# Mutating a minibinder against a Salvia cystatin domain-containing protein

The target is a cystatin domain-containing protein from Salvia.

Target sequence: MTDPSPTLTPAKRVECEVVTHSDEPPKRLHQSLSEDVGSDSDTDALFESGVTGVVEAEEDSDGPVPVPDDLKNSEDYKKYLQLITESEGYDCGSFDFPYFDYIIAPATQTLIDRNSVYVSPALDDYNKLHNRKLVFDSIEKMNLQFAPSCYNKYFVTFKVKDMDDGAALKTFQCSFMTFINGPSFEQFREKPTQT

Starting minibinder: SNKKYKVRLEFEDEDGERYLLDETVKPRRNRSEIFKGERIDGSPAEIDVEILRSEDPESDEFSLTLGPNLTVIIDEDKNIRAKR

Structure prediction before any mutation:
């Protein structure tokens, strides 16, 4: 087998430097008046896709959003940290926290629906690599970690049927980052047996 | 780079409903947003948008998933491409 990707390639962990810069992008000056023409191909793209539009860029001065100080000392936050540490992000509890950078929280149903499609192809790759016959069954839960300027990372807990074990239901976990061209997997495993 | 983008898009969903999205997008800080848009008749609409970036950290390319079968890609020159 000469499959160039016999293993799930873990996402490159981009060492996100700092999010404390407050740069604001320069506003692109729009002198558009009689520029409604041009070869922007909006007319062609409009017809083929039904989309027209314009985009102007400017620098963004928003800074990092740290964990609030009063939250850091709370018992709920301590429980949260224990949960994500022990589960490696696959359990994040049901806390009502404000947003802060790198928070792991349950994904919305819309995001679950959009991102569940990545699991079965990765399971097929896992089957080939490990000589297994696992069949995707269902998503149990999905968490999302957002790292601004770095990644959107999903932690998926899912069920499979093990066809080499009488179709027994097994629990699996995978994590991946999402990008324009598809996911980059960091982890794919059977859920470890917890004591 | 950390940029924000004033994005003005008019598009059509799978049911033929037309929308106008006129929002500021921050691809390096946004993940999934419900934006306030308009239907063609001017009535308000919520548009659930997923924002993705290139895996290359030096690239400014990003995409907006505007529906189950509509993705708009904004490249580094701010050209707009649509993919269904």

All structures here, and every judgment that a mutation strengthens, weakens or maintains binding, are computed rather than measured.

## Variant 1: D48E

D48, on the binder's fourth strand, rests against target T110 and hydrogen-bonds to it, while its backbone bonds to target R114. Lengthening it to glutamate is predicted to boost binding.

E48 keeps those contacts and adds a hydrogen bond to target T108, probably because the extra methylene gives the carboxylate more reach. This variant becomes the baseline.

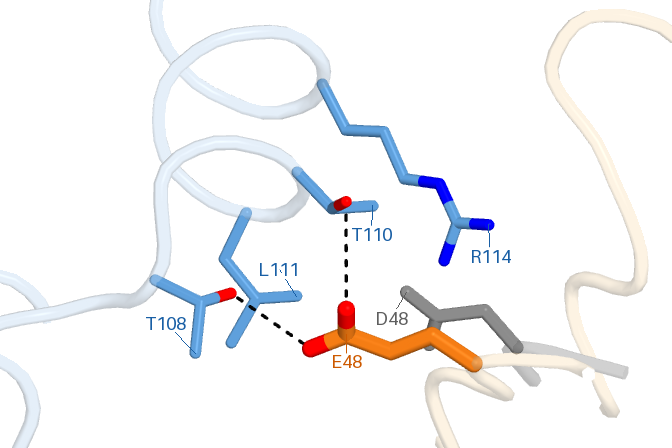
D48E beside target T108, T110, L111 and R114, with the old side chain gray, the new one orange and target residues blue. Here and below, any dashes link polar atoms that lie close in one sampled model; the text goes by what most predictions agree on, which may be fewer bonds.

## Variant 2: V72E

In strand 6, binder V72 makes a hydrophobic contact with target V51. With glutamate here, predicted affinity decreases sharply.

The binder shifts, E72 only grazes target L29, and binder L70 and I80 lose contact with target V51 and V54, respectively. A carboxylate is costly to bury, which likely disrupts the whole nonpolar cluster. V72 stays.

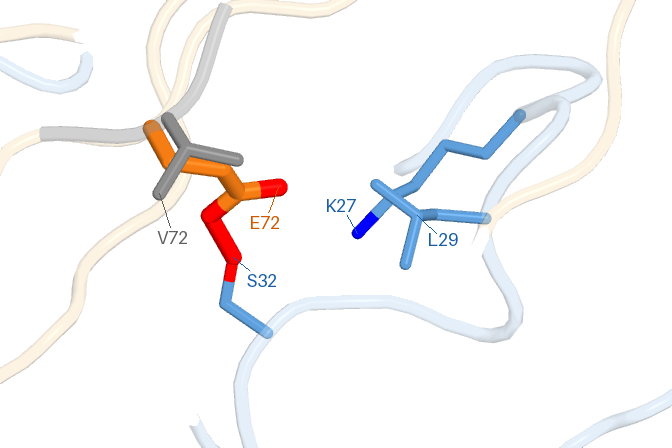
V72E with target K27, L29 and S32, the old binder overlaid on the new pose.

## Variant 3: R8S+S63G

Binder R8, in strand 1, pairs backbone to backbone with target V54, and S63, in strand 5, brushes target I180. The double mutant is superior by the score.

S8 preserves the pairing, which needs no particular side chain, and G63 remains marginal. As the pose adjusts, binder E50 gains contact with target Y154 and a hydrogen bond to target T178. That reseating may explain the gain, though neither mutation can be credited alone. Both join the baseline.

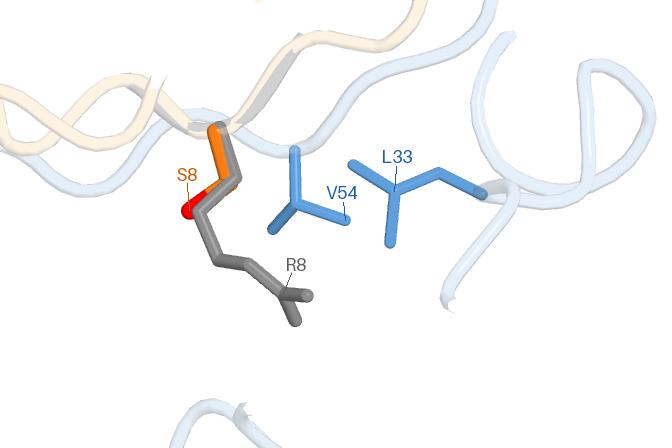
R8S near target L33 and V54, the old binder overlaid on the new pose.

## Variant 4: S32R+P57Y

Binder S32, in strand 3, lightly touches target L111, N152 and Y154, while loop residue P57 has no stable partner. The pair of mutations is predicted to be neutral.

R32 only skims target T108 and L111, and Y57 just reaches target E15. The added bulk apparently finds nothing to fill, and neither mutation is kept.

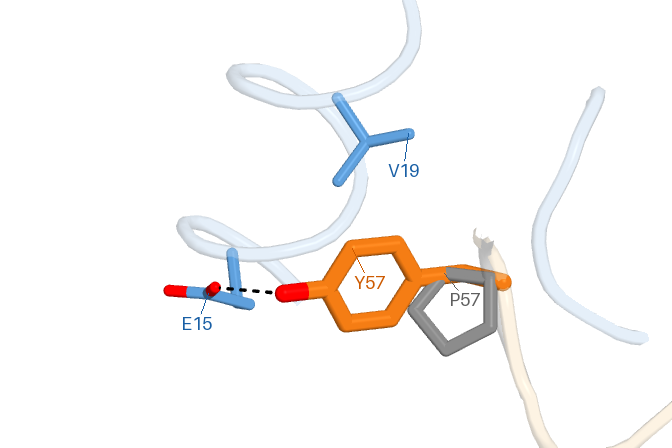
P57Y near target E15 and V19, the old binder overlaid on the new pose.

## Variant 5: E10A+R39K

Binder E10 shares a backbone hydrogen bond with target T52, whereas R39, in strand 3, makes no lasting contact. Predicted affinity is essentially unchanged.

A10 makes the same bond, and K39 is likewise unengaged. As at position 8, strand 1 seems to contribute through its main chain here. The baseline stands.

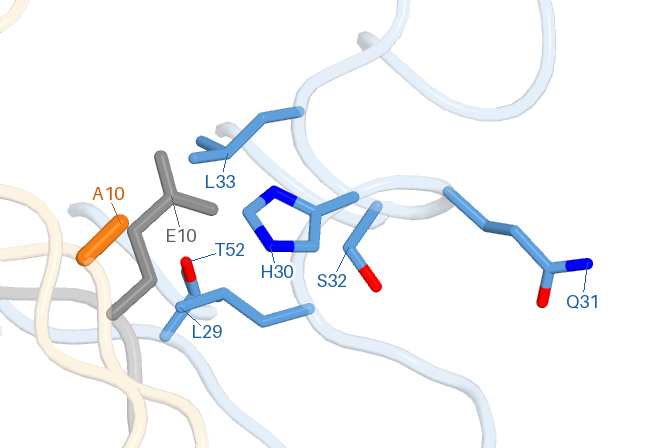
E10A with target T52 and the stretch from L29 to L33.

## Variant 6: S8G+L9Y

Binder S8 pairs with the backbone of target V54, and its neighbor L9 sits loosely by target V51, T52 and G53. This combination is predicted to be strongly deleterious.

No reliable pose emerges, so there are no new contacts to interpret. Glycine could loosen the pairing strand, tyrosine could crowd the space beside it, or both. The mutations are discarded.

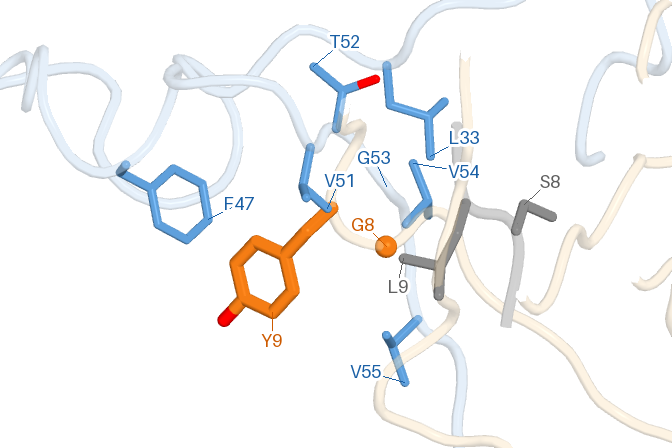
S8G+L9Y placed on the earlier pose, with target L33, F47 and V51 through V55.

## Variant 7: E61F+R81F

Binder loop residue E61 lies against target I180, and R81, in strand 7, has no regular partner. With two phenylalanines, the variant is level with the baseline by the score.

F61 still meets target I180, F81 reaches target D42, and binder N30 engages target A147 through S149. However, binder E48 loses its hydrogen bond to target T110. The gains and losses may cancel, and the pair is not adopted.

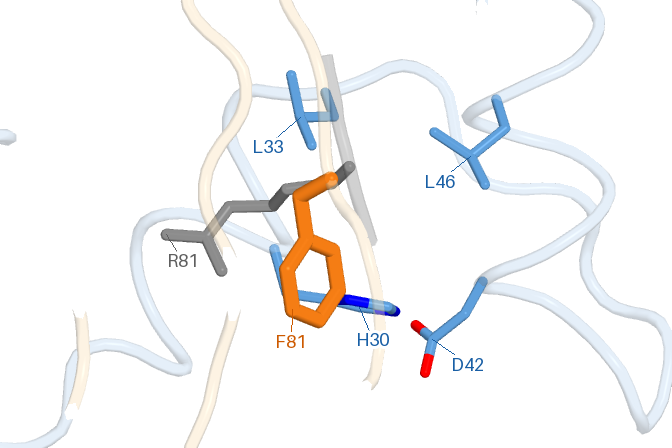
R81F with target H30, L33, D42 and L46, the old binder overlaid on the new pose.

## Variant 8: R29W+I74E

From a binder loop, R29 forms a salt bridge with target D101, bonds to the backbone of target G63 and touches target P148. Binder I74, in strand 6, contacts target V55. Mutating both is predicted to diminish binding greatly.

The binder can no longer be placed with confidence. By analogy with V72E, a charge facing a valine is the natural suspect, but the bulky tryptophan may also contribute. Neither is retained.

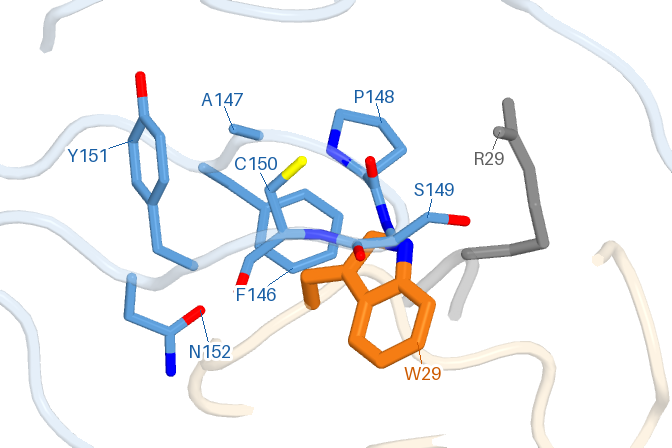
R29W placed on the earlier pose, beside target F146 through N152.

## Variant 9: F11V+E55D

Binder F11, in strand 1, leans on target V51, and loop residue E55 on target F179. Shrinking both leaves predicted affinity about where it was.

D55 still reaches target F179, while V11 keeps only a faint contact with target G50 and V51. The ring at position 11 therefore looks dispensable, although the baseline remains as it is.

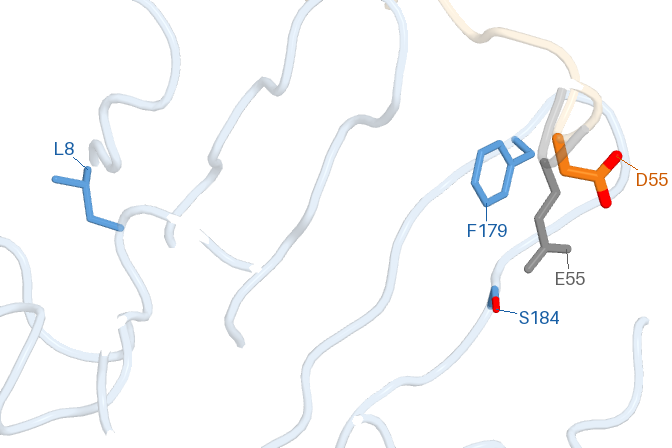
E55D with target L8, F179 and S184.

## Variant 10: E50S

Binder E50, in strand 4, hydrogen-bonds to target N115, N152, Y154 and T178, and also lies against the tyrosine. The serine variant is inferior by the score.

S50 trades that network for a hydrogen bond to target R114, and binder T65 loses a bond to the same arginine. Serine is probably too short to span this polar site. As a lone mutation, it gives direct support for keeping E50.

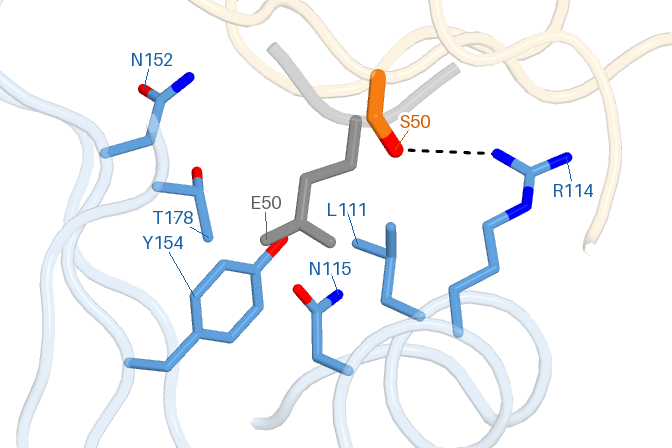
E50S among target L111, R114, N115, N152, Y154 and T178.

## Variant 11: F62Y+I80S

Binder F62, in strand 5, has only a glancing contact with target I180, while I80, in strand 7, covers target G53, V54 and V55. Predicted affinity decreases steeply.

The modelled complex is too uncertain to show contacts. Losing the hydrophobic cover over the target strand is a plausible cause, though the new hydroxyl at position 62 cannot be excluded. Both mutations are dropped.

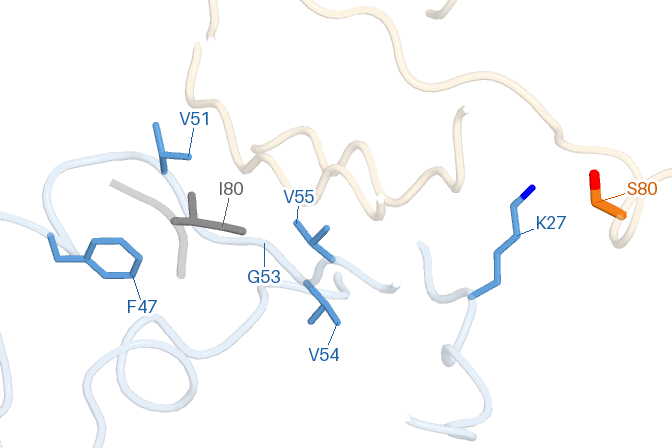
I80S placed on the earlier pose, with target K27, F47, V51 and G53 through V55.

## Variant 12: S59D

S59 sits in a binder loop without a persistent target contact. Aspartate here is predicted to be neutral.

D59 finds no partner either, so its charge probably has little to act on. The pose moves, and backbone bonds from binder R28 and T65 disappear without evident cost. S59 stays.

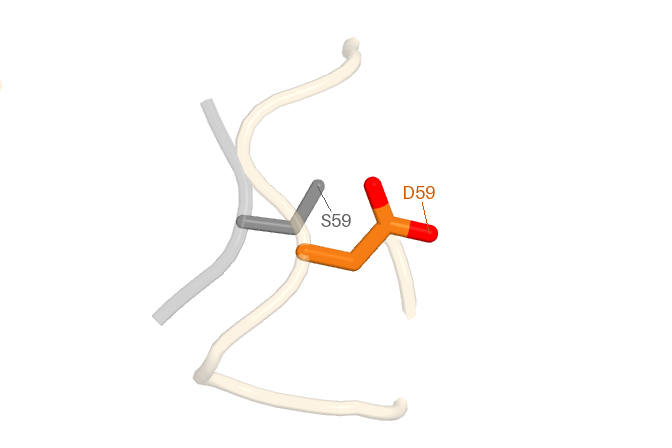
S59D, the old binder overlaid on the new pose, with no target residue close enough to draw.

## Variant 13: R31K+I80D

Binder loop residue R31 lies against target Y99 and F146, and I80 spans target G53 through V55. Together, the mutations are predicted to diminish binding.

K31 retains only target F146, and D80 has no stable contact. Binder K78 also leaves target V55, while binder E61 swaps target I180 for a salt bridge with target R28. Both variants with a polar residue at position 80 lose ground, suggesting a need for hydrophobic bulk, though neither isolates it. The baseline holds.

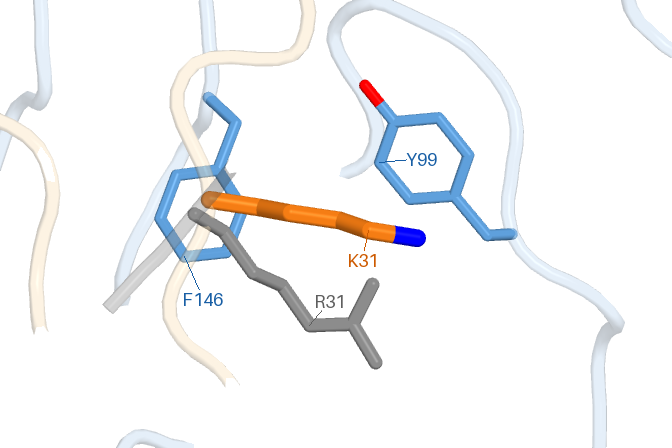
R31K beside target Y99 and F146.

## Variant 14: L20Q+R29G

Binder L20, in strand 2, has no steady role at the interface, whereas R29 engages target G63, D101 and P148. Predicted affinity hardly moves.

Q20 makes no regular contact, and G29 merely brushes target P148. The arginine's salt bridge seems to add little, as is common for exposed ion pairs. Losing R29 is thus unlikely to explain the R29W+I74E result by itself. Neither mutation is carried forward.

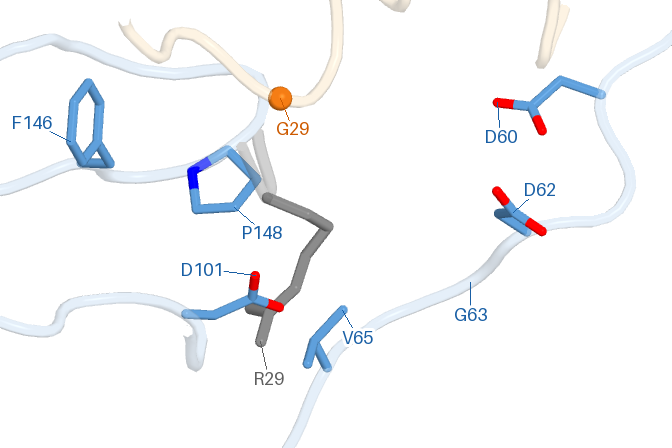
R29G with nearby target residues, including D62, G63, D101 and P148.

## Variant 15: D60E

The binder's own D60 is a loop residue with no consistent target partner. Glutamate is equivalent by the score.

E60 also stays unengaged, and a salt bridge between binder K26 and target D60 is lost. Unlike at position 48, extra length apparently brings no partner within reach. The baseline keeps its aspartate.

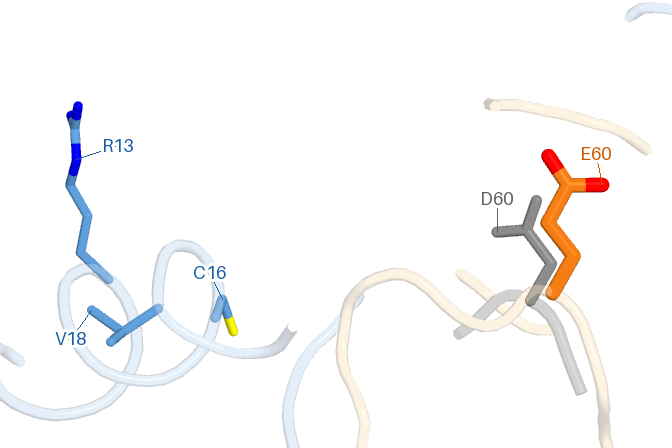
Binder D60E with target R13, C16 and V18.

## Variant 16: K6Q+R84K

Binder K6, in strand 1, pairs with the backbone of target E56 and forms a salt bridge with target E58. The binder's terminal R84 skims target S49 through V51. These mutations are predicted to preserve binding.

Q6 gives up the salt bridge but keeps the pairing, and K84 remains peripheral. Again, the main chain seems to matter more than the charge. The baseline is unchanged.

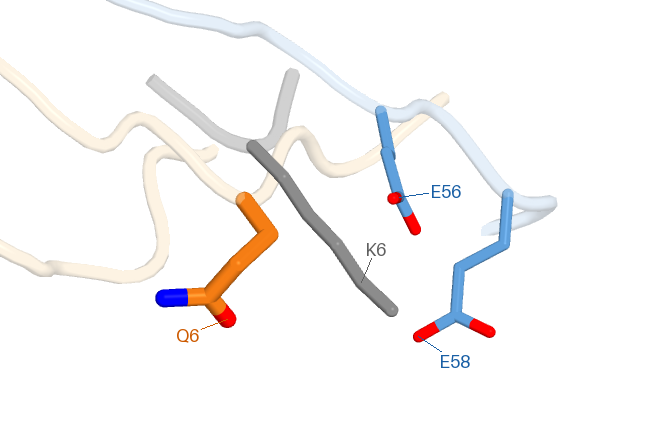
K6Q beside target E56 and E58.

## Variant 17: T65R+G67A

In strand 5, binder T65 hydrogen-bonds to target R114 through both backbone and side chain, while G67 only grazes that arginine. The pair is predicted to be beneficial.

R65 keeps the backbone bond, lies along target R114, and hydrogen-bonds to its backbone and to target N115. A67 remains a light contact. In the shifted pose, binder E50 gains a salt bridge and binder L66 a backbone bond to target R114, while binder R29 lets go of target D101 and P148.

Arginine's reach and hydrogen-bond donors plausibly suit this helix despite the like charge, and alanine may steady the strand. Their contributions are not separated, and both enter the baseline.

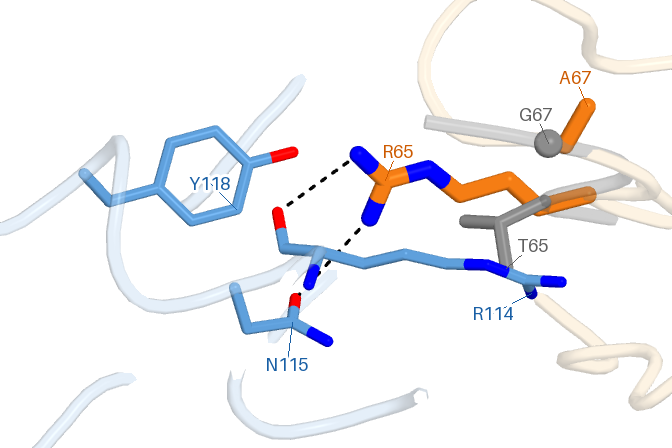
T65R+G67A with target R114, N115 and Y118.

## The resulting design

The best design carries R8S+D48E+S63G+T65R+G67A. Its predicted affinity is far higher than that of the starting minibinder, and its interface is modelled with confidence.

Final sequence: SNKKYKVSLEFEDEDGERYLLDETVKPRRNRSEIFKGERIDGSPAEIEVEILRSEDPESDEFGLRLAPNLTVIIDEDKNIRAKR

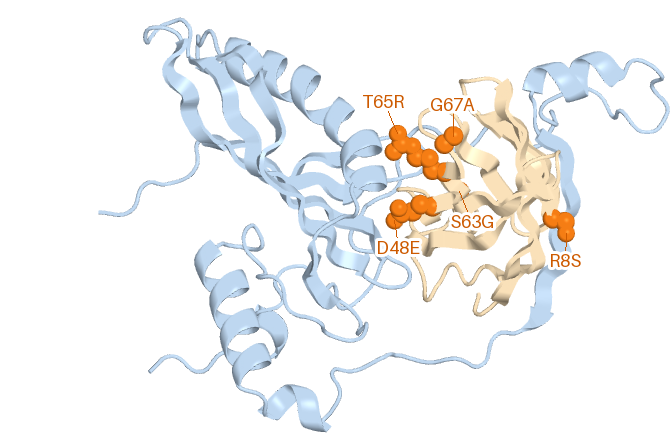
The whole final complex, with the target pale blue, the binder pale orange and side chains that differ from the start as orange spheres.

## What this target wants from a binder

The predictions favor a binder strand paired with target T52 through E58, using the backbones of binder positions 4, 6, 8 and 10. Side chains at 6, 8 and 10 can vary, but glycine at 8 combined with tyrosine at 9 is strongly disfavored.

Beside that strand, they favor hydrophobic cover: binder L70, V72 and A82 on target V51, and binder Y5, V7, I74 and I80 on target V55. Charged or small polar replacements at 72, 74 and 80 are best avoided, with the cleanest evidence coming from V72E.

Around the target helix bearing T110, R114 and N115, long polar side chains fare best. That means glutamate at binder positions 48 and 50, each supported by a single mutation, and arginine at 65, tested only alongside A67. Nearby, binder L52 and the backbone of R53 hold the target loop around I180, although neither is tested by mutation.

Extra bulk or charge in peripheral loops brings no predicted gain, and the salt bridges from binder K6 and R29 look expendable. The predictions instead favor intact strand pairing, nonpolar side chains over the target's valines, and polar ones long enough to reach its helix.